User: I want to learn what makes a small binder better against one target. The target is a cupin from Capnocytophaga, and the binder is an 80-residue minibinder. These are the starting sequences.
Target: MMTASMLKDVTYKDDKPNVEVILETEFTKEVRIAFKEGQIMKRHKAPRAIVVQVLEGKINFEVGETIYQLNKGDFITLKATIVHELKALENSVVRLSLSKYETQEIEKSKK
Starting binder: GIEEEMEEVFKRLREEDISPEDIMIEAYYALEEEAEDGDEEVREFFDSFQEKVFMYYLQNGDFTIETIEEMFEAFWEENQ

This is the structural model for those sequences.
């Protein structure tokens, strides 16, 4: 049993988002990304499925031609093949949960 | 083998004159292509290497072909 916090001792960087691995388990790597307003995590893709959750602030999450504006408490899930970008509209703390497995996909309707 | 194939991948990527902002994505496409035709051990190798590249990108931002090549060489030696 392990416990950790995404919101304790958050620090920011001036020149890029501050990325820190907070907890790693057998099934996920839990990453905190702290953005100052205006910072961008430019177009990229992950090696496995992810969940991206906004814990503080506001993020424009871009996939293709669509921008999903995520507020505190909102999250989005992506398959590995999906290219995405994040832009912080204000100082933000984001949880990235990286799956350790290529699992059977659970089909979910978009909302 | 894997090492020889990756040497050809890095040569190809350099020849394509890829813009710095696109290197992460183009490198990922190349790595996925190399993994696709491999057996499970090859796919697991590339899956782990792709995670290393992903974490490097999140932490440092854009990188060069030389950087990912150096990462591959280190990762390859760790897995012999």
């Amino acid at each position: 049993m392990m416990t950790a916090s995404m919101l304790k001792d958050v620090t920011y960087k001036d020149d890029k988002p501050n990325v820190e691995v907070i907890l790693e388990t057998e099934f996920t790597k839990e990453v905190r990304i702290a953005f100052k307003e205006g910072q961008i995590m430019k177009r990229h893709k992950a090696p496995r499925a992810i969940v991206v959750q906004v814990l503080e602030g506001k993020i424009n999450f871009e996939v293709g031609e669509t921008i999903y504006q995520l507020n505190k408490g909102d999250f989005i899930t992506l398959k590995a093949t999906i290219v995405h970008e994040l832009k912080a509209l204000e100082n933000s703390v984001v949880r990235l949960s990286l799956s350790k497995y290529e699992t059977q996909e659970i089909e979910k309707s978009k909302k | 083998g894997i090492e020889e194939e990756m040497e050809e991948v890095f040569k190809r990527l350099r020849e394509e004159d890829i813009s710095p902002e696109d290197i992460m994505i183009e490198a990922y496409y190349a790595l996925e292509e190399e993994a696709e035709d491999g057996d499970e051990e090859v796919r697991e190798f590339f899956d782990s290497f792709q995670e290393k590249v992903f974490m490097y990108y999140l932490q440092n931002g854009d990188f060069t072909i030389e950087t990912i090549e150096e990462m591959f060489e280190a990762f390859w030696e760790e897995n012999q």
What is the target like, and where does the binder sit?

Reply: Cupins are proteins built around a small beta-barrel. The site here joins two surfaces. One is a strand face with greasy residues such as Val19, Val31, Met41, Leu96 and Leu98, plus charged Glu24 and Lys29. The other is a loop running from Lys42 to Arg48, rich in positive charge, with His44, Ala46 and Pro47 in it. The binder covers both with its helices 2 and 3. The structures are computer models, and the effect of each sequence change is inferred from how a prediction model rates the interface; nothing is measured.

User: Start with helix 2. Binder Met24 lies against target His44. What does methionine 24 to arginine do?

Reply: With methionine 24 to arginine, predicted binding is reduced. Arg24 hydrogen-bonds to the backbone of target Arg43, but its contact with His44 goes. Binder Asp22 also loses its salt bridge with Arg43, and Tyr57 its hydrogen bond to that residue's backbone. A likely reason is charge: the substitution adds a positive side chain beside a positive loop. The baseline keeps Met24.

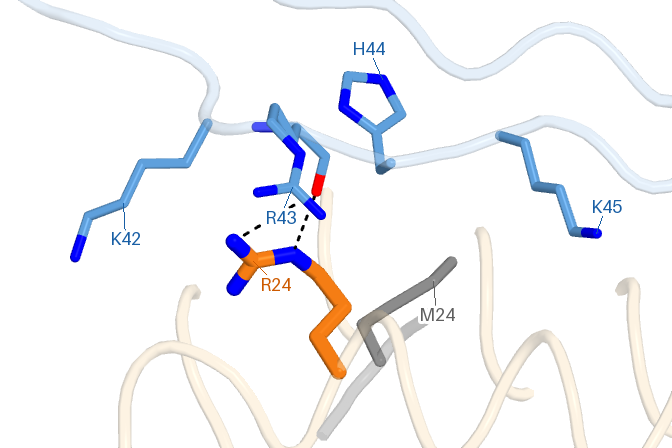
Methionine 24 to arginine, near target Lys42, Arg43, His44 and Lys45, with the old side chain gray, the new one orange and the target's residues blue. In every panel, a dashed line is a polar contact in that particular model; the description keeps to bonds found in a majority of the models.

User: One turn along, binder Tyr28 rests on target Lys45 and Pro47. How does tyrosine 28 to methionine fare?

Reply: Tyrosine 28 to methionine improves predicted binding, so Met28 joins the baseline. Met28 touches the same two residues, Lys45 and Pro47. Nearby, Tyr29 now reaches Lys45, Gln50 reaches Pro47 and Leu58 reaches His44, while Asp47 loses its salt bridge with Arg48. The new neighboring contacts may help, but the contacts at position 28 itself don't explain the gain.

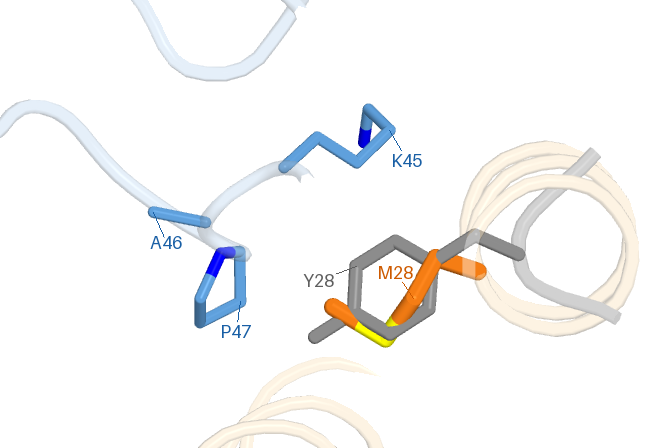
Tyrosine 28 to methionine, near target Lys45, Ala46 and Pro47.

User: The next candidate has three substitutions: methionine 28 to asparagine, tyrosine 29 to methionine, and glutamate 51 to aspartate on helix 3. What happens?

Reply: With asparagine at 28, methionine at 29 and aspartate at 51, predicted binding is greatly reduced. Asn28 and Met29 have only slight contact with Lys45, and Pro47 loses its partner at position 28. Glu51 bridges target Lys29 and Arg48 and lies against Leu98; the shorter Asp51 keeps only the Arg48 salt bridge. Lost reach at 51 and lost greasy contact at 28 are both plausible causes, but the candidate can't separate them. The baseline stands.

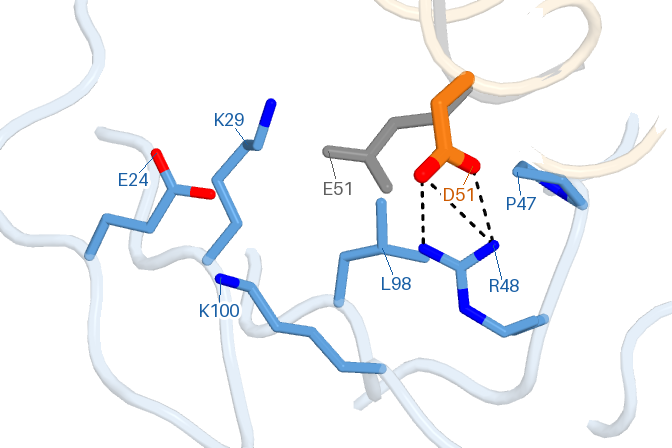
Glutamate 51 to aspartate, near target Glu24, Lys29, Pro47, Arg48, Leu98 and Lys100.

User: Three acidic binder residues pair with the loop: Asp22 with Arg43, Glu32 with Lys45 and Asp62 with Lys42. Try aspartate 22 to serine, glutamate 32 to phenylalanine and aspartate 62 to glutamate together.

Reply: Serine at 22, phenylalanine at 32 and glutamate at 62 together reduce predicted binding. All three salt bridges vanish, and none of the new side chains holds a lasting contact with the target. Binder Ile25 also leaves His44. Losing negative charge opposite a positive loop probably matters, though Glu62 keeps its charge and still loses its partner. No single substitution can be blamed, and the baseline is unchanged.

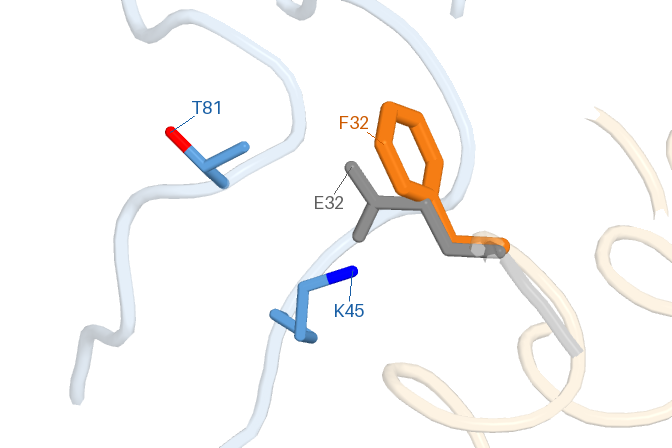
Glutamate 32 to phenylalanine, near target Lys45 and Thr81.

User: What if the candidate combines isoleucine 25 to leucine, glutamate 51 to glutamine and leucine 58 to tyrosine?

Reply: Leucine at 25, glutamine at 51 and tyrosine at 58 bring a large drop in predicted binding. Leu25 keeps its neighbors and adds Lys45. Tyr58 gains contacts with Ile33 and Leu96 and a hydrogen bond to His44. Gln51, however, loses the salt bridges with Lys29 and Arg48 and the contact with Leu98, touching Pro47 and Arg48 instead. The missing charge at 51 is a reasonable suspect, not a proven one. More contacts at 58 don't rescue the candidate, so the baseline remains.

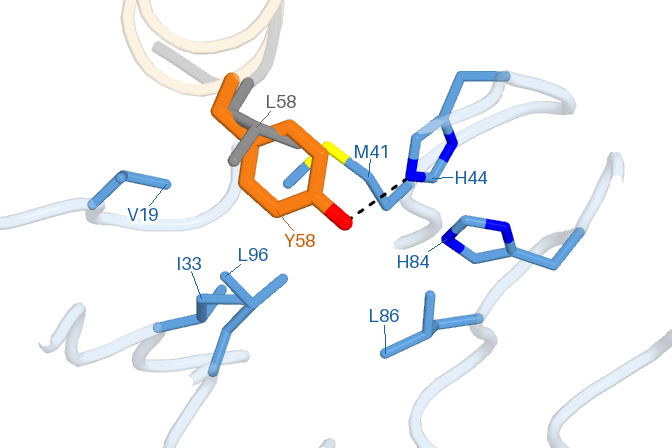
Leucine 58 to tyrosine, near target Val19, Ile33, Met41, His44, His84, Leu86 and Leu96.

User: Consider methionine 24 to asparagine, methionine 28 to tyrosine and methionine 55 to phenylalanine. Met55 faces target Lys29 and Val31.

Reply: Asparagine at 24, tyrosine at 28 and phenylalanine at 55 leave predicted binding far lower. Asn24 trades its His44 contact for a hydrogen bond to the backbone of Arg43. Tyr28 hydrogen-bonds to the backbone of Lys45 but leaves Pro47. Phe55 keeps its neighbors and adds Leu98. Restoring tyrosine at 28 undoes a favorable substitution, which probably costs something, but the contacts don't account for so large a fall. The baseline keeps all three methionines.

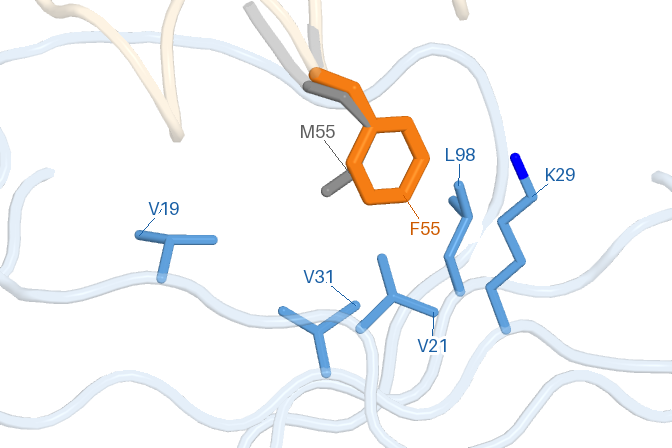
Methionine 55 to phenylalanine, near target Val19, Val21, Lys29, Val31 and Leu98.

User: Binder Tyr57 hydrogen-bonds to the backbone of Lys42 and Arg43 and lies against His44. Does tyrosine 57 to phenylalanine matter?

Reply: Tyrosine 57 to phenylalanine leaves predicted binding about the same. Phe57 can't make the hydrogen bonds, having no hydroxyl, but it still covers His44 and now touches Lys42. The retained aromatic contact may offset the loss. Tyr57 stays in the baseline.

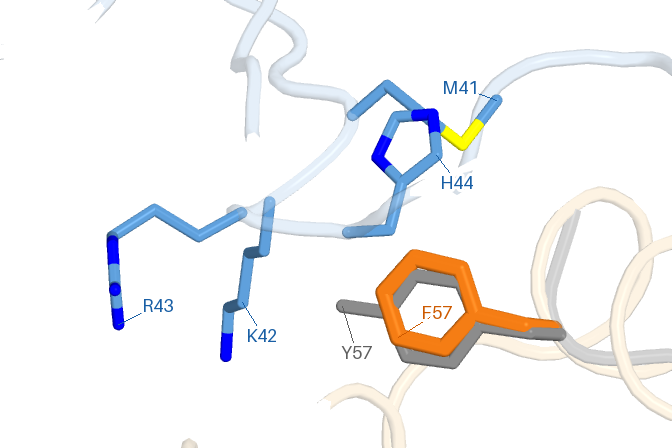
Tyrosine 57 to phenylalanine, near target Met41, Lys42, Arg43 and His44.

User: Binder Asp47 now has only a slight contact with target Arg48. What about aspartate 47 to serine?

Reply: For aspartate 47 to serine, predicted binding is essentially unchanged. Ser47 hydrogen-bonds to Arg48 through both its side chain and its backbone, while Gln50 leaves Pro47 and Tyr57 loses its hydrogen bond to the backbone of Lys42. Since Asp47 does little in the baseline, its negative charge is probably not needed there. The baseline is kept.

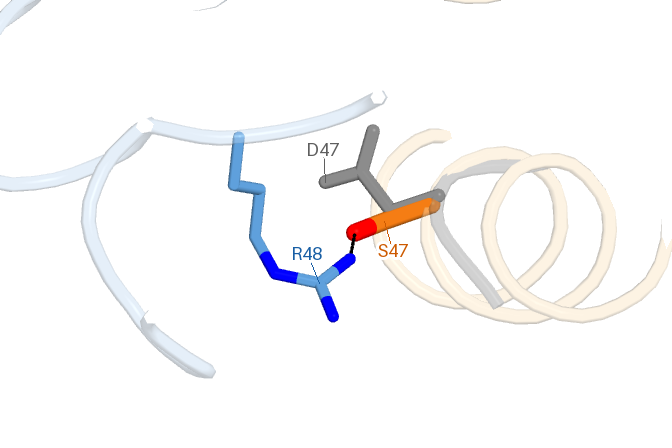
Aspartate 47 to serine, near target Arg48.

User: Now take methionine 24 to glutamine, phenylalanine 54 to tyrosine and phenylalanine 63 to isoleucine. Phe54 sits in the middle of the interface, while Phe63 lies off it.

Reply: Glutamine at 24, tyrosine at 54 and isoleucine at 63 together improve predicted binding, and all three enter the baseline. Gln24 stays against His44 and adds a hydrogen bond to the backbone of Lys45. Tyr54 keeps every neighbor of Phe54: His44, Lys45, Ala46, Pro47, Leu96 and Leu98. Ile63, like Phe63, doesn't touch the target. Gly61 gains a backbone hydrogen bond to Lys42 as Asp62 loses its salt bridge there. Gln24's added polar contact may contribute, but the gain belongs to the set.

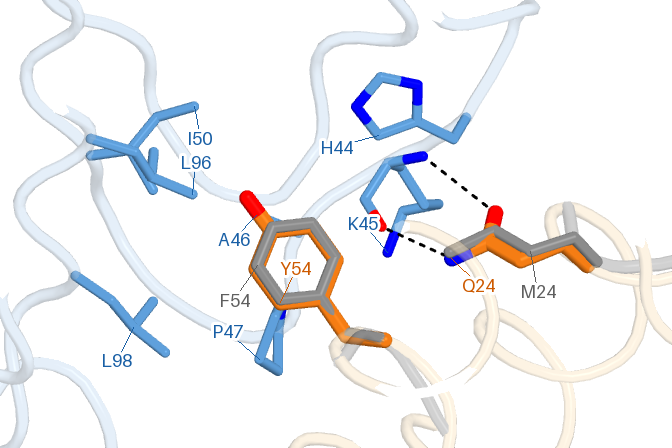
Phenylalanine 54 to tyrosine and methionine 24 to glutamine, near target His44, Lys45, Ala46, Pro47, Ile50, Leu96 and Leu98.

User: What does a candidate with alanine 35 to lysine, asparagine 60 to glutamate and glutamate 78 to alanine do?

Reply: Lysine at 35, glutamate at 60 and alanine at 78 leave predicted binding about where it was. Glu60 forms a salt bridge with target Lys16, where Asn60 had only a slight contact. Lys35 just grazes Pro47, and position 78 is away from the target before and after. Glu32 loses its salt bridge with Lys45, which may cancel the gain at 60. None of the three is carried forward.

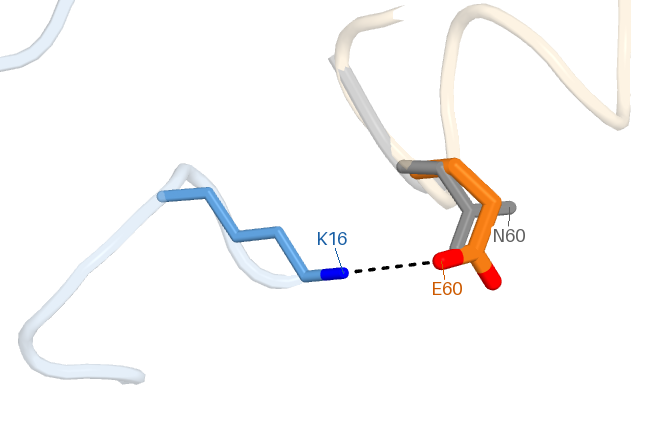
Asparagine 60 to glutamate, near target Lys16.

User: And asparagine 60 to glutamate on its own?

Reply: Asparagine 60 to glutamate alone also leaves computed binding level. The salt bridge with Lys16 forms again, and Glu51 gains one with target Lys100. Opposite charges pair as expected, yet the prediction shows no benefit, perhaps because this contact is at the edge of the site. Asn60 remains.

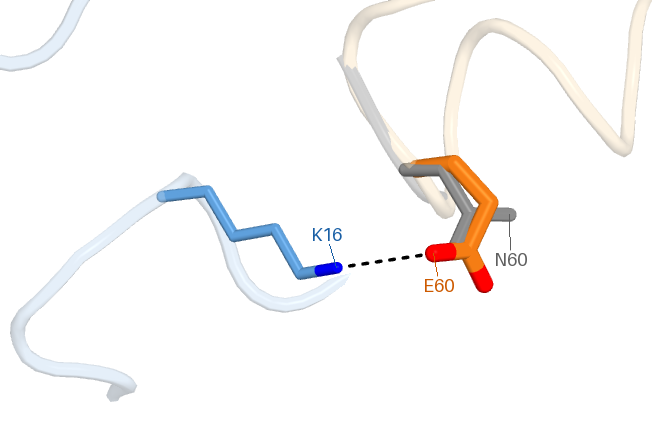
Asparagine 60 to glutamate as a single substitution, near target Lys16.

User: Try glutamate 21 to tyrosine, glutamine 24 to methionine and glutamate 51 to lysine.

Reply: Tyrosine at 21, methionine at 24 and lysine at 51 send predicted binding sharply down. Tyr21 lies against Lys16, and Met24 no longer holds His44 or the backbone of Lys45. Lys51 gives up Lys29, Arg48 and Leu98 for Pro47 and a salt bridge with Glu102. Putting a positive charge at 51, near Lys29 and Arg48, is a likely part of the problem, but three changes share the result. The baseline keeps Glu21, Gln24 and Glu51.

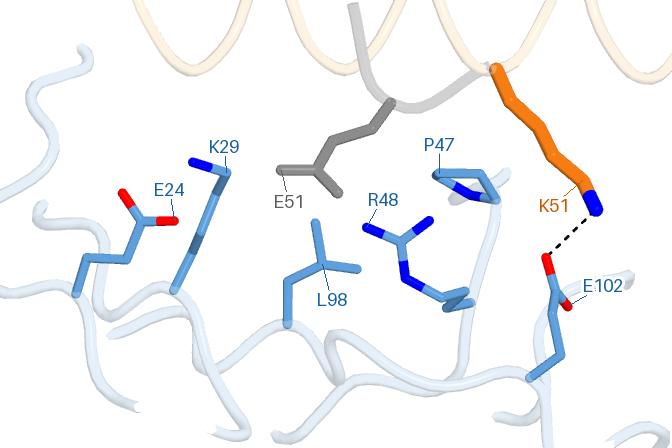
Glutamate 51 to lysine, near target Glu24, Lys29, Pro47, Arg48, Leu98 and Glu102.

User: How about methionine 28 to leucine, tyrosine 29 to aspartate and lysine 52 to leucine?

Reply: Leucine at 28, aspartate at 29 and leucine at 52 make no real difference to predicted binding. Leu28 keeps Lys45 and Pro47 and adds Ala46, as fits another greasy side chain. Asp29 replaces a packing contact on Lys45 with a salt bridge, while Glu32 loses its own to the same lysine. Position 52 stays clear of the target. The baseline doesn't change.

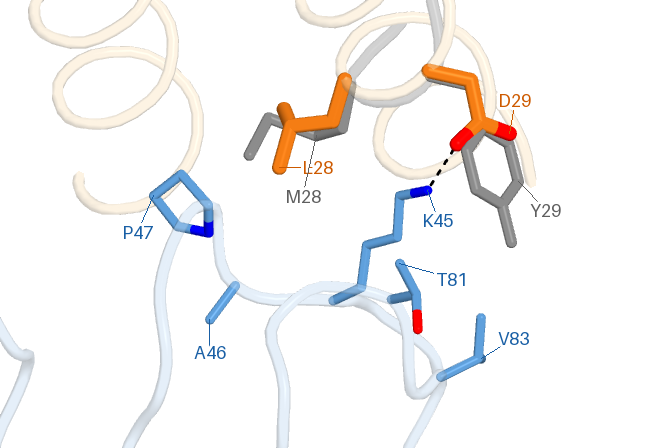
Methionine 28 to leucine and tyrosine 29 to aspartate, near target Lys45, Ala46, Pro47, Thr81 and Val83.

User: Does alanine 35 to lysine do anything alone?

Reply: Alanine 35 to lysine alone keeps predicted binding about the same. Lys35 forms a salt bridge with target Glu102, where Ala35 made no contact, but Glu32 again loses its salt bridge with Lys45. One charge pair gained against one lost may explain the balance. Ala35 stays.

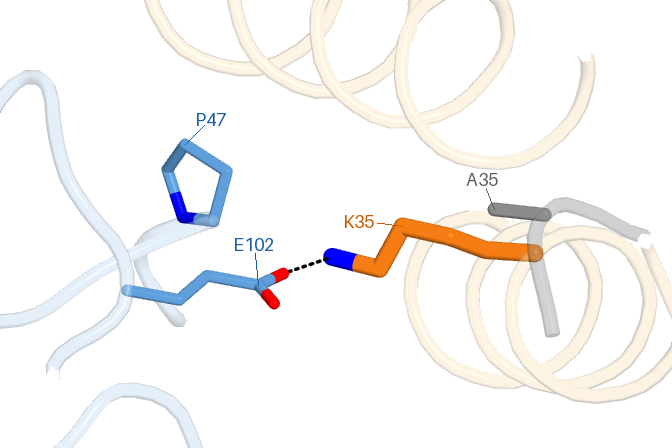
Alanine 35 to lysine, near target Pro47 and Glu102.

User: Return to position 47 with a greasy residue: aspartate 47 to leucine.

Reply: Aspartate 47 to leucine has no clear effect on predicted binding. Leu47 lies against Arg48 more fully than Asp47 does, and binder Glu44 gains a salt bridge with that arginine. As with serine, the change is tolerated, which suggests position 47 has little influence. Asp47 is retained.

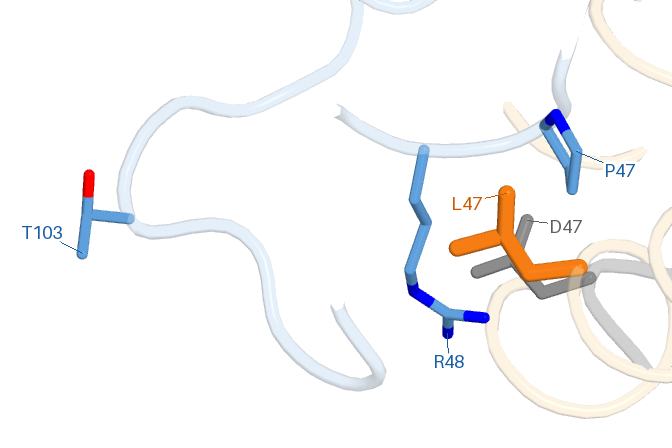
Aspartate 47 to leucine, near target Pro47, Arg48 and Thr103.

User: Binder Leu58 touches target Val19, Met41 and His44. What follows from leucine 58 to asparagine?

Reply: Leucine 58 to asparagine reduces predicted binding. Asn58 still meets Val19 and Met41 but loses His44. A polar side chain is probably a poor match for this greasy patch. As a single substitution, it ties the drop directly to position 58, and Leu58 stays in the baseline.

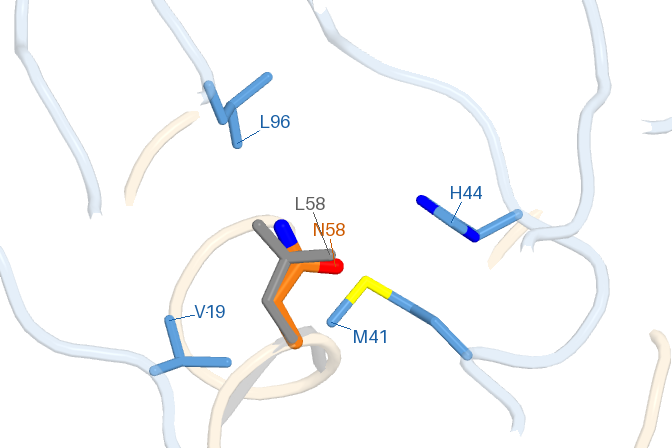
Leucine 58 to asparagine, near target Val19, Met41, His44 and Leu96.

User: Glu21 only grazes target Arg43. Would glutamate 21 to aspartate change much?

Reply: Glutamate 21 to aspartate leaves predicted binding unchanged, near enough. Asp21 makes a salt bridge with Lys42, keeping a negative charge beside the positive loop. That extra pairing brings no visible gain, and the contacts don't say why. The baseline keeps Glu21.

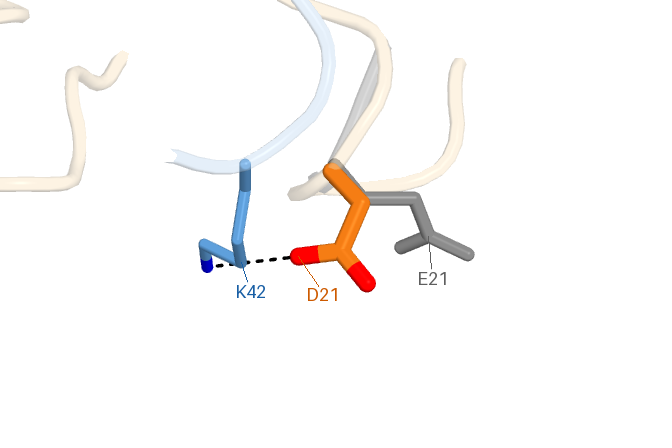
Glutamate 21 to aspartate, near target Lys42.

User: And glutamate 44 to arginine, at a position with no lasting target contact?

Reply: Glutamate 44 to arginine also leaves computed binding flat. Arg44 makes no lasting contact either, so a neutral result is unsurprising even with the charge reversed. Glu44 remains.

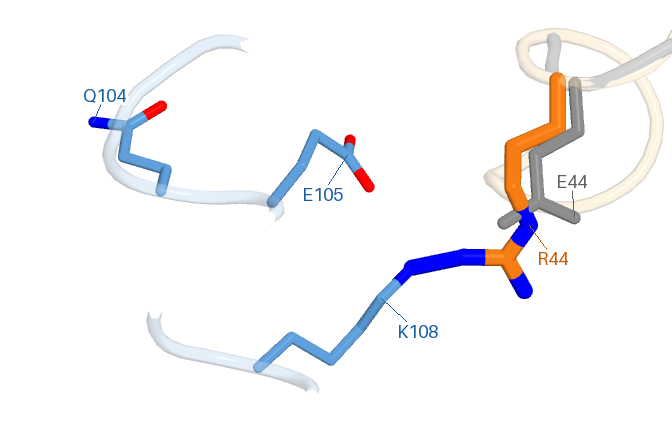
Glutamate 44 to arginine, near target Gln104, Glu105 and Lys108.

User: What about glutamate 51 to glutamine, tyrosine 57 to histidine and leucine 58 to methionine together?

Reply: With glutamine at 51, histidine at 57 and methionine at 58, predicted binding falls a long way. Gln51 keeps Leu98 and meets Pro47 but has no salt bridge with Lys29 or Arg48. His57 stays on His44 without the hydrogen bond to the backbone of Arg43. Met58 keeps Val19 and Met41 but loses His44, and Gly61 loses its backbone hydrogen bond to Lys42. Loss of charge at 51 is again a plausible contributor, though the substitutions aren't separated. The baseline stands.

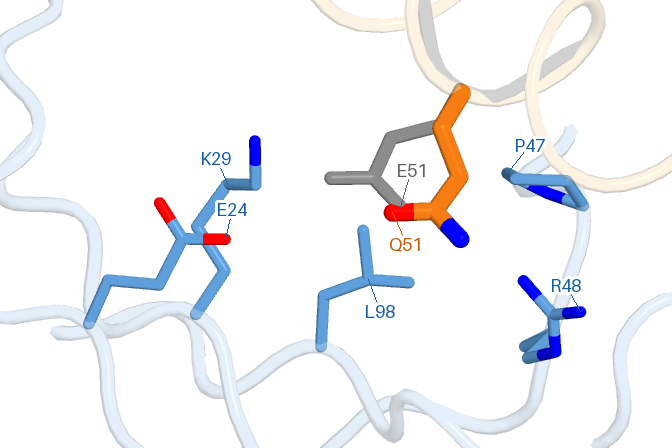
Glutamate 51 to glutamine, near target Glu24, Lys29, Pro47, Arg48 and Leu98.

User: So which design is best overall, and what does this target want from a binder?

Reply: The best design is the baseline carrying methionine 28, glutamine 24, tyrosine 54 and isoleucine 63. Its predicted binding is far better than the starting design's.
Final binder: GIEEEMEEVFKRLREEDISPEDIQIEAMYALEEEAEDGDEEVREFFDSFQEKVYMYYLQNGDITIETIEEMFEAFWEENQ

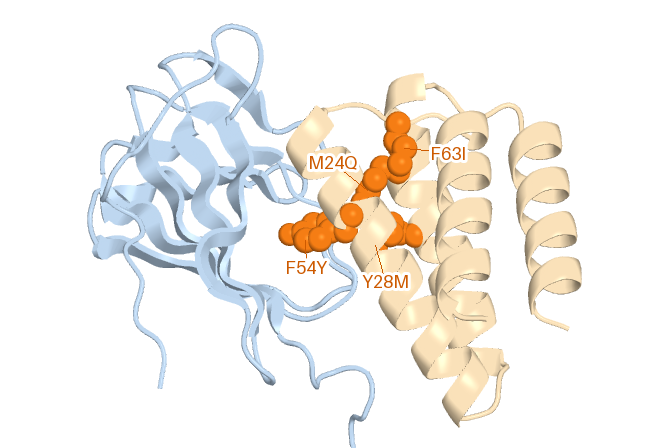
The whole final complex, with the target pale blue, the binder pale orange and the side chains that differ from the start as orange spheres.

User: Which positions carry the interface, and what should I avoid?

Reply: On helix 3, the predictions favor a greasy residue at 58, facing Val19, Met41 and His44. Leucine is the best tried; asparagine alone is worse, and tyrosine and methionine appear only in losing sets. Position 51 seems to want glutamate, which reaches both Lys29 and Arg48. Aspartate, glutamine and lysine there all come with large drops, but always alongside other changes. A large aromatic at 54 spans the loop and the strands; tyrosine arrives in a winning set, so its own share is unknown. At 57, phenylalanine does as well as tyrosine, so an aromatic seems enough.

On helix 2, position 28 favors a flexible greasy side chain over Pro47 and Lys45. Methionine beats tyrosine directly, and leucine holds level in a set. At 24, glutamine belongs to a winning set, while arginine alone is worse, so adding positive charge beside this loop looks unwise.

Negative charge suits the loop in general, but not every salt bridge pays. Removing three acidic contacts together hurts, yet the best design does without the one from Asp62, and several level candidates lose the one from Glu32. New charge pairs at 21, 35 and 60 bring no predicted gain, and 44 and 47 tolerate change. The predictions therefore favor protecting the central contacts before decorating the edges.